Target, a putative AraC family transcriptional regulator from Paenibacillaceae (possibly a single domain of it): MVLELQRYMEWRYSESITVRSLAAQVHLTPSYLIRLFKEHTGYTPGQYLLRIRLKAAARYLQESDLPIKAIAEKIGFNSIHYFTRRFKHQYGDSPASWRKKLVI

Starting binder, a nanobody numbered sequentially along its chain: QVQLVESGGGLVQPGGRLRLSCAASGFLLIPDVMQWYRQSPGTERELVAAIYTEDGETDYGDSVKGRFTISRDNAKTTVYLEMNSLKPEDTATYYCSAIADEEQYWGRGTQVTVSS

Backbone model:
Amino acid sequence: MVLELQRYMEWRYSESITVRSLAAQVHLTPSYLIRLFKEHTGYTPGQYLLRIRLKAAARYLQESDLPIKAIAEKIGFNSIHYFTRRFKHQYGDSPASWRKKLVI
Amino acid sequence: QVQLVESGGGLVQPGGRLRLSCAASGFLLIPDVMQWYRQSPGTERELVAAIYTEDGETDYGDSVKGRFTISRDNAKTTVYLEMNSLKPEDTATYYCSAIADEEQYWGRGTQVTVSS
């Protein structure tokens, strides 16, 4: 059950994914799914999704010349400000600065 | 059930000031960020301001920097937008928004009209 949701999220991370939609897929309440998912993975569903999206963002930064805004949109963020903040928290630098350090 | 309820909108003259409030309730997980968006007819919603729960940092849209201030109360259940030096271009429906566990929630909006 949780493993199936993890695989679903890994393949569809760029789409709108909500706790309500995940809970509906497995016929659970949102509250119960959050507890179950965190018990099995150590993360809430949203924390897990965020980690997937930021990992994908890092791959795009390494492997493409896409603008930062385009990457944010492609991986499912609605706000470049929010994306930049969360990326910096996870990777230590803004997306732009992080990408520049890789080129060398 | 998540609820975001805006208040404080109205009609104001250019150069005037308003304070918007957003009361938040019903979240299963504490929001990571509280935001204000606005939308005029025929345009897309645009970010006005954001305040982050973890450290209280703020972001602003370019058109409102220096004129608008986002803040929240100590209980972090109410978010405010102080709007100063209002211009006719600020006329819009203002929406409270929150992101909790990577899900975005919207209020119903409050109208702000800046007109002579």

The site was largely helical. The binder's CDR1 lay against target Pro30, Ile34, Thr44 and Tyr82, while framework Leu47 rested on target His81. CDR2 met target Tyr82, Arg85 and His89, and CDR3 stretched from target Thr18 and Arg20 across Thr44 and Gly46 to Leu50, Asn78 and Tyr82. All structures and outcomes here came from computation, and none from an assay. Each design was made by replacing binder residues in the baseline, the best sequence up to that point, and was compared with it.

The first design combined Asp32Ser, Tyr52Gly and Asp101Ser. Asp32 had grazed target Tyr82 and Arg86, Tyr52 had leaned on target Tyr82 and Arg85, and Asp101 had hydrogen-bonded to target Thr44 and the backbone of Gly46. With these replacements, predicted affinity fell sharply, and the baseline stayed. The binder could not be placed reliably, so there were no new contacts to read. Losing an aromatic ring and two carboxylates probably removed too much support, though their separate costs were unknown.

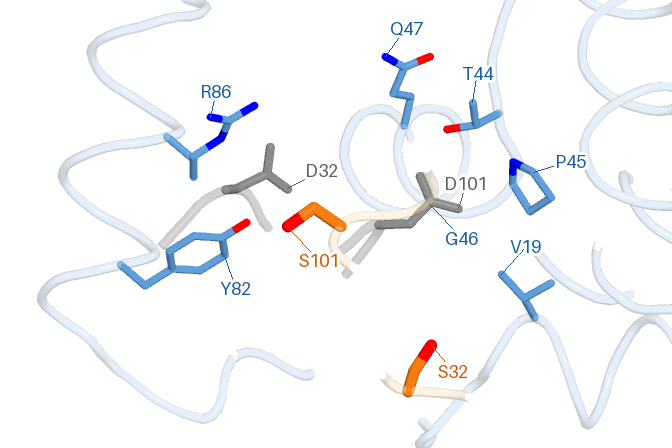
Asp101Ser and Asp32Ser near target Thr44, Gly46, Tyr82 and Arg86, with old side chains in gray, new ones in orange and target residues in blue. Each close-up shows one of several predicted models, with close polar atoms joined by dashes; the text follows the consensus of the predictions, so the two can differ.

The second design carried Asp32Phe, Glu57Gly and Glu103Leu. Asp32 had its light contact with target Tyr82 and Arg86, while Glu57 and Glu103 had formed salt bridges with target Arg85 and Arg20, respectively. The binder was expected to bind far less tightly, and the replacements were dropped. No dependable complex emerged. Each change removed a negative charge near a target arginine, a plausible shared cause.

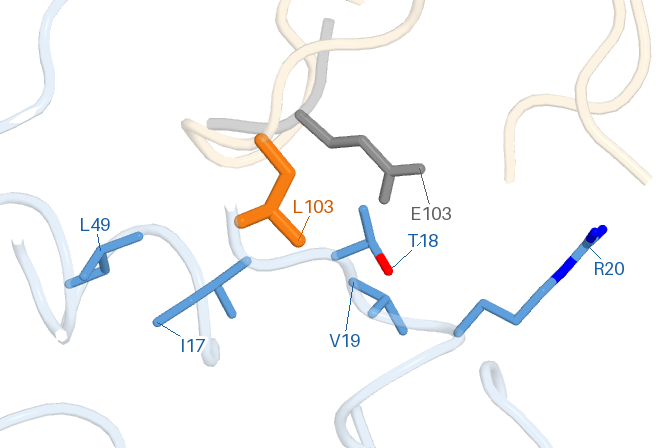
Glu103Leu beside target Thr18, Val19 and Arg20.

Next came Leu29Tyr with Asp101Gly. Leu29 had nestled against target Ile34 and Thr44, close to where Asp101 made its hydrogen bonds. The pair was predicted to weaken the complex greatly and was not kept. The binder's position became uncertain. Glycine has no side chain to bond with, and tyrosine may have been too bulky for the leucine's place, so either could have been responsible.

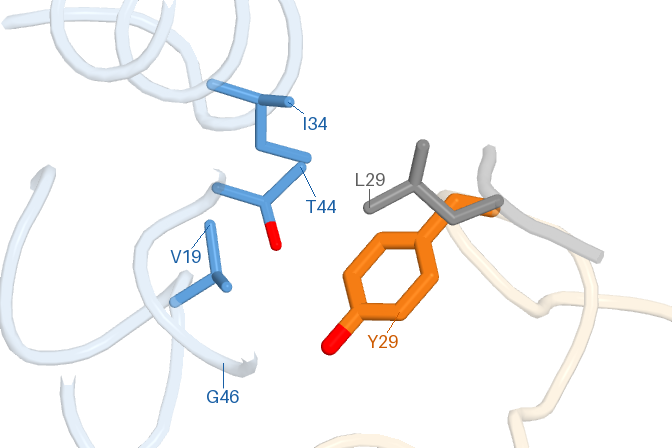
Leu29Tyr near target Ile34 and Thr44.

Gln35Tyr was tested alone, at a CDR1 position that had made no consistent contact with the target. Against the baseline, predicted binding was about equivalent, so glutamine remained. The tyrosine only brushed target His81 and Tyr82, and binder Tyr52 and Asp59 gained hydrogen bonds to that histidine. These extra contacts brought no clear benefit, for reasons the structure did not reveal.

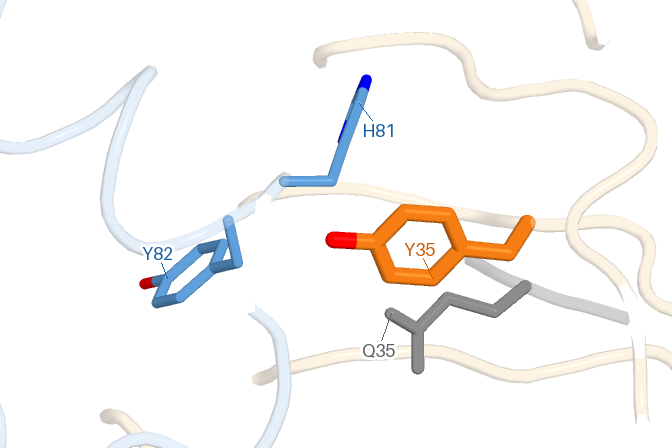
Gln35Tyr beside target His81 and Tyr82.

The fifth design altered CDR3 with Glu102Ser, Glu103Asp and Gln104Tyr. Glu102 had lain against target Gly46, Leu50 and Tyr82, hydrogen-bonding to the tyrosine. Glu103 had touched target Thr18 and paired with Arg20, and Gln104 had hydrogen-bonded to target Asn78. The model indicated a stronger interface, and this design became the baseline.

Ser102 bonded to the backbone of target Gly46, Asp103 kept target Thr18 but lost the salt bridge, and Tyr104 lay against target Asn78 and bonded to its backbone. Binder Asp32 now touched and hydrogen-bonded to target Tyr82. A small residue at 102 may have fitted better while the ring at 104 added surface, but the three effects could not be separated.

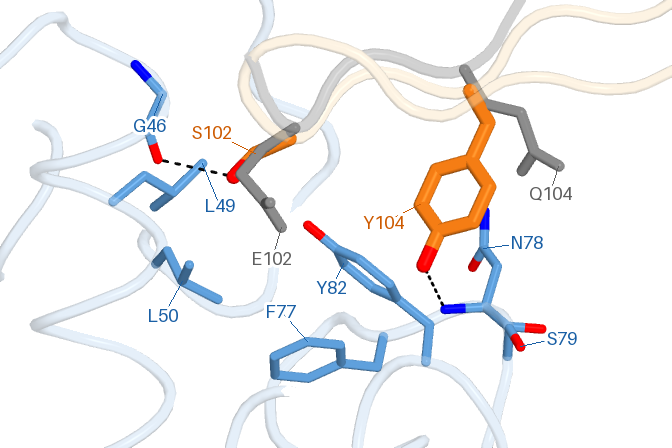
Glu102Ser and Gln104Tyr among target Gly46, Leu50, Asn78 and Tyr82.

Tyr52Arg then replaced a ring that, in this baseline, rested on target Arg85. With this one change, predicted affinity dropped steeply, and tyrosine was retained. The prediction no longer settled on a binding position. An aromatic ring can lie against an arginine side chain, whereas a second arginine brings like charges together, which probably made it a poor match.

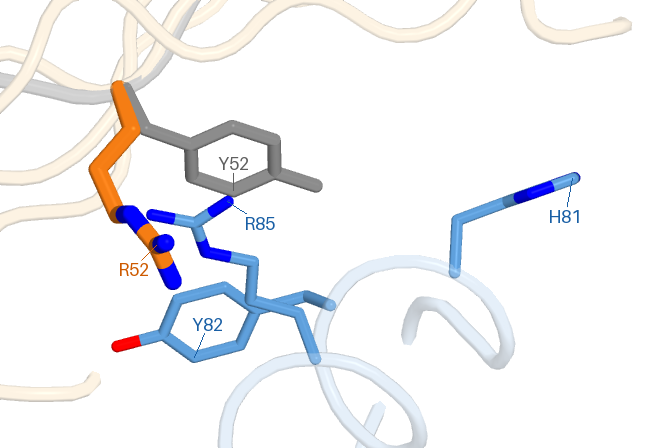
Tyr52Arg, laid onto the earlier design's pose, near target His81, Tyr82 and Arg85.

Tyr104Phe removed only the hydroxyl from the residue that touched target Asn78 and bonded to its backbone. The binder was expected to bind less tightly, so the baseline held. Phenylalanine still contacted target Asn78 and also reached Ser79, but the hydrogen bond was gone. This clean comparison suggested that the hydroxyl contributed something the ring alone could not supply.

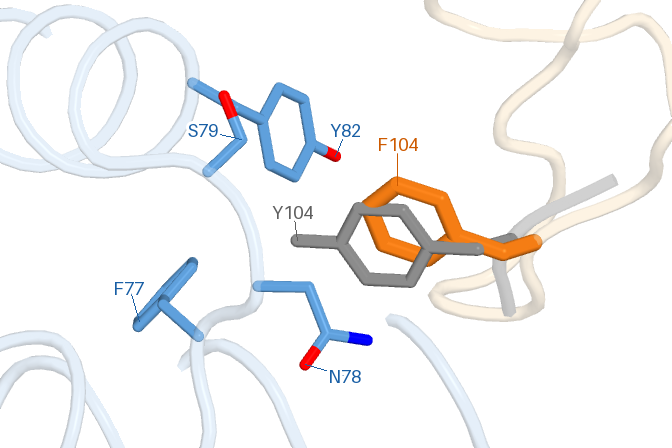
Tyr104Phe near target Phe77, Asn78 and Ser79.

Leu29Ile changed the branching of the side chain that sat against target Ile34 and Thr44. It was predicted to leave the complex essentially unchanged and was not adopted. Isoleucine reached the same target residues, suggesting that this patch accepted either shape of a medium-sized aliphatic group.

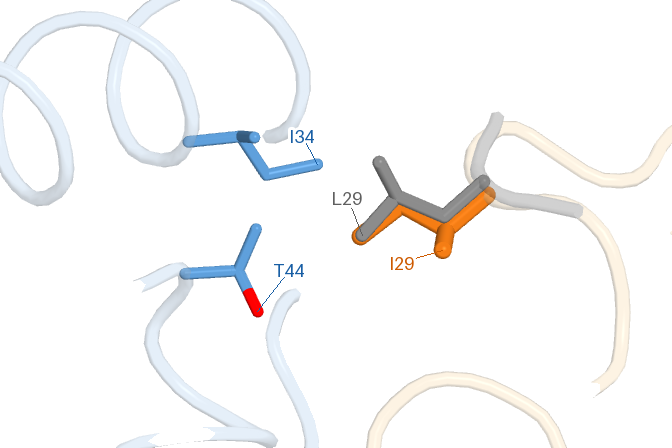
Leu29Ile beside target Ile34 and Thr44.

The ninth design brought together Asp32Gly, Ile99Met and Ser102Arg. Asp32 had been hydrogen-bonded to target Tyr82 and salt-bridged to Arg86, Ile99 had pressed against the same tyrosine, and Ser102 had bonded to the backbone of target Gly46. Predicted binding was far weaker than the baseline's, and the design was discarded. No trustworthy arrangement was found. The changes may have disturbed both contacts with target Tyr82 while crowding a long, positive side chain into the serine's space.

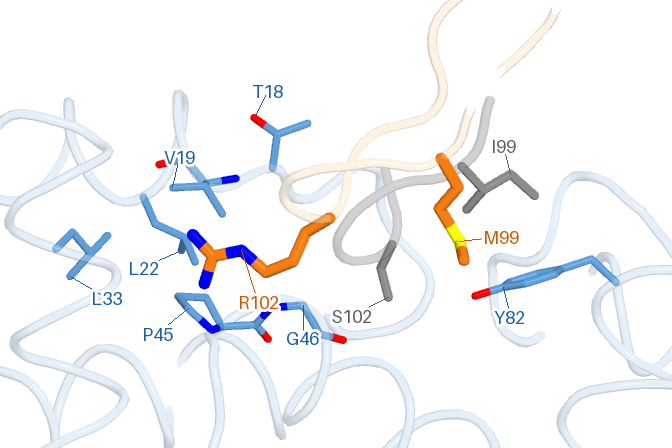
Ser102Arg and Ile99Met, laid onto the earlier design's pose, near target Val19, Pro45, Gly46 and Tyr82.

Glu54Gln was paired with Ile99Phe. Glu54 had only skimmed target His89, while Ile99 had sat against target Tyr82. The model indicated a much weaker interface, and neither replacement was kept. The binder's placement was too uncertain to interpret. Since glutamine preserves the shape of glutamate, the bulkier residue at 99 was a natural suspect, but the lost charge at 54 could also have mattered.

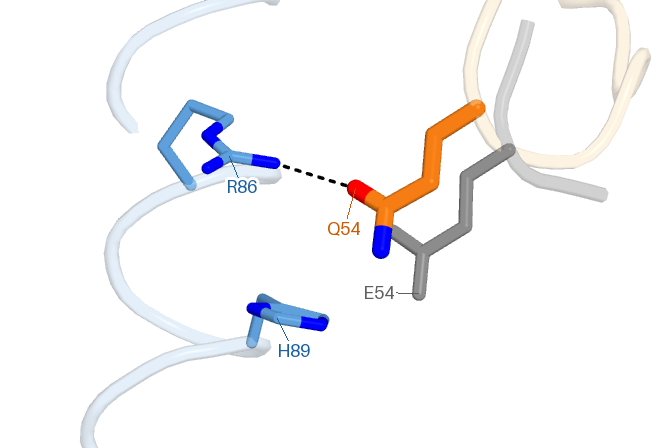
Glu54Gln near target Arg86 and His89.

Tyr52Trp and Asp101Glu enlarged two residues while preserving their chemistry. Tyr52 had rested on target Arg85, and Asp101 had bonded to target Thr44 and the Gly46 backbone. With both replacements, predicted affinity rose, making this the new baseline. Trp52 spanned target His81, Tyr82 and Arg85. Glu101 kept the hydrogen bonds and additionally reached target Val19, while binder Ser102 shifted its side-chain contact from target Gly46 to Leu49. Extra reach without loss of existing contacts probably helped, although neither replacement was tested alone.

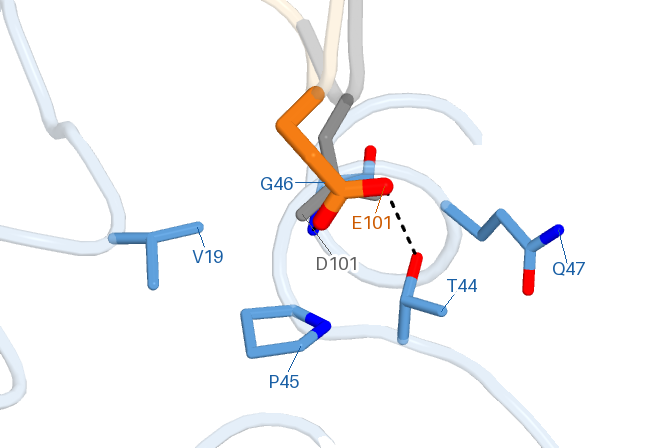
Asp101Glu among target Val19, Thr44 and Gly46.

Val33Phe put a ring where a small branched residue had touched target Tyr82. The binder was expected to bind less tightly, and valine stayed. Phenylalanine contacted target His81 as well as Tyr82, so the contacts alone did not explain the decline. It may have crowded a surface already covered by binder Trp52.

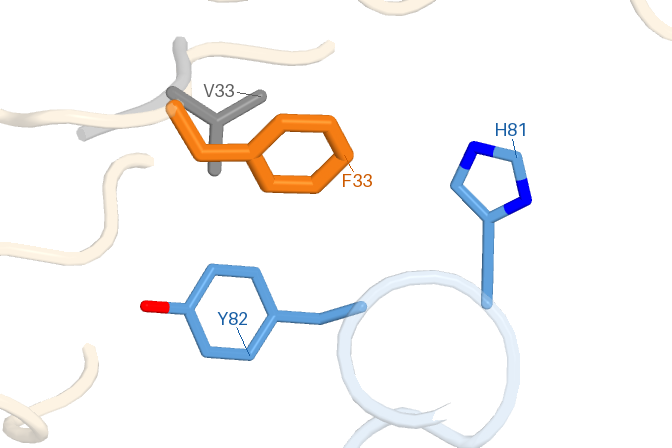
Val33Phe beside target His81 and Tyr82.

The thirteenth design comprised Asp32Thr, Asp55Thr and Asp59Ser. Asp32 had engaged target Tyr82 and Arg86, Asp55 had formed a salt bridge with target Arg85, and Asp59 had hydrogen-bonded to target His81. The set was predicted to weaken the complex severely and was left behind. The model gave no credible placement. Hydroxyls can make hydrogen bonds but cannot replace a negative charge, which this arginine-bearing helix appeared to favor.

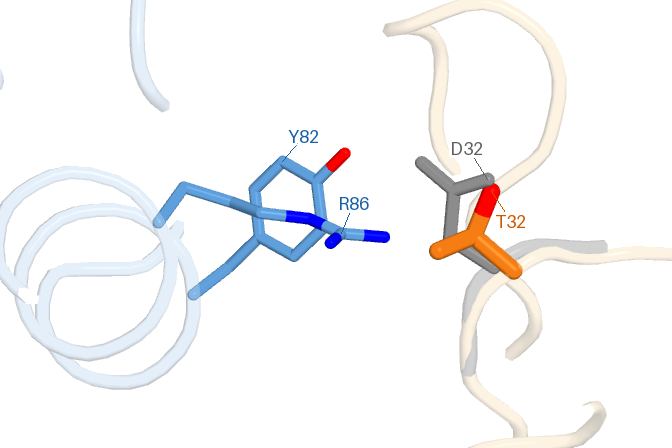
Asp32Thr, laid onto the earlier design's pose, near target Tyr82 and Arg86.

Trp52Tyr and Glu101Asp, both reversions, were then combined with Glu54Ile. Trp52 had covered target His81, Tyr82 and Arg85, and Glu101 had contacted target Val19, Thr44 and Gly46. Glu54, in this baseline, had salt-bridged to target Arg86 and hydrogen-bonded to His89. Predicted binding was weaker, and the baseline stood.

Tyr52 reached only target Arg85, and Ile54 touched target Arg86 and His89 without the polar bonds. Asp101 lost target Val19, though it added a bond to the backbone of target Gln47. The result was consistent with the larger residues being useful, but the change at 54 may have shared the blame.

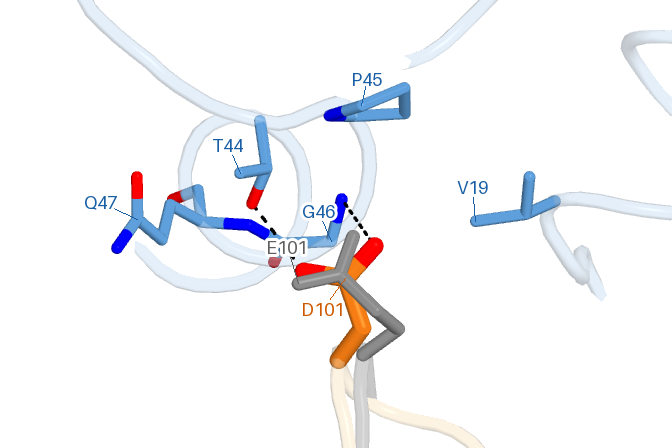
Glu101Asp near target Val19, Thr44, Gly46 and Gln47.

Leu29Phe, Trp52Leu and Ile99Leu exchanged hydrophobic residues for others. Leu29 had lain against target Ile34 and Thr44, Trp52 across target His81, Tyr82 and Arg85, and Ile99 against that same tyrosine. The model indicated a greatly weakened interface, and the design was set aside. No well-defined complex was obtained. Hydrophobic character alone seemed insufficient when size and shape changed, with the loss of the broad ring at 52 one possible cause.

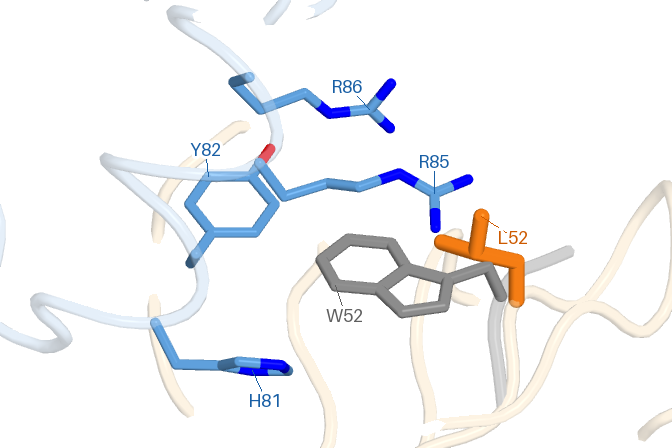
Trp52Leu, laid onto the earlier design's pose, near target His81, Tyr82 and Arg85.

Gln35Tyr was tried again, now on a baseline in which Gln35 hydrogen-bonded to target His81. With this replacement, predicted affinity rose, and it was carried forward. Tyr35 kept a hydrogen bond to target His81, lay against it, and also bonded to the backbone of target Tyr82. The same replacement had earlier been neutral, so the intervening changes in CDR2 and CDR3 had probably positioned it more favorably.

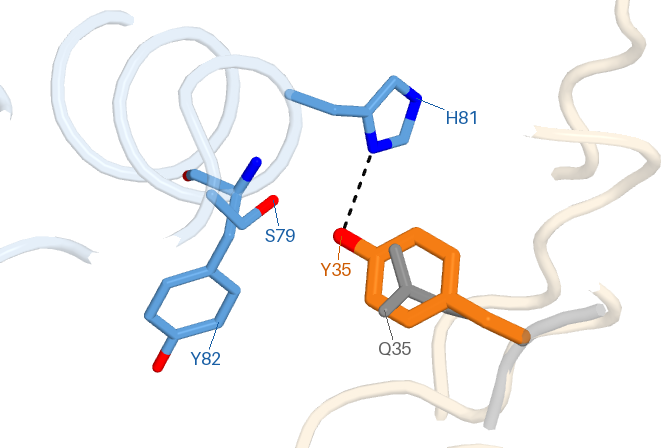
Gln35Tyr beside target Ser79, His81 and Tyr82.

This last design was the best overall, with a confidently modelled interface and far stronger predicted binding than the starting nanobody. It carried Gln35Tyr, Tyr52Trp, Asp101Glu, Glu102Ser, Glu103Asp and Gln104Tyr.

Final binder: QVQLVESGGGLVQPGGRLRLSCAASGFLLIPDVMYWYRQSPGTERELVAAIWTEDGETDYGDSVKGRFTISRDNAKTTVYLEMNSLKPEDTATYYCSAIAESDYYWGRGTQVTVSS

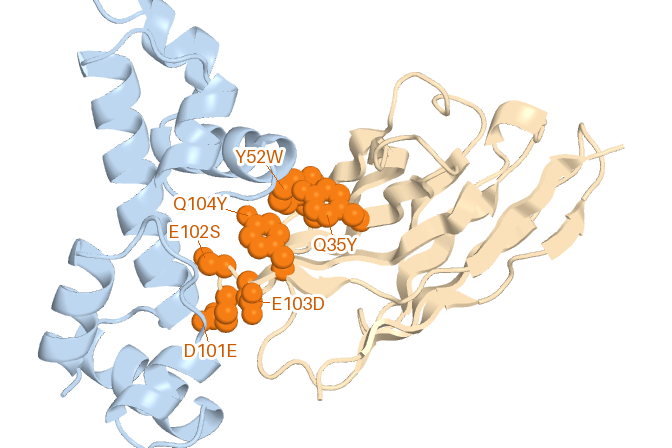
The whole final complex, with the target in pale blue, the binder in pale orange and the side chains that differ from the start as orange spheres.

Taken together, the predictions favored a binder that surrounded target His81, Tyr82 and Arg85 with aromatic residues at 35 and 52 and compact branched ones, Val33 and Ile99. Acidic binder residues bordered this core, with Asp32 facing target Arg86, Asp55 and Glu57 facing target Arg85, and Asp59 bonding to target His81. Leucine or isoleucine at 29 suited target Ile34 and Thr44. In CDR3, the favored combination was glutamate at 101 and serine at 102, both bonding to the backbone of target Gly46, with aspartate at 103 against target Thr18 and tyrosine at 104 bonding to the backbone of target Asn78.

The clearest things to avoid, each tested alone, were arginine at 52, phenylalanine at 33 and loss of the hydroxyl at 104. The predictions also disfavored designs that removed the acids, placed rings at 29 or altered Ile99, although that evidence came only from combined replacements.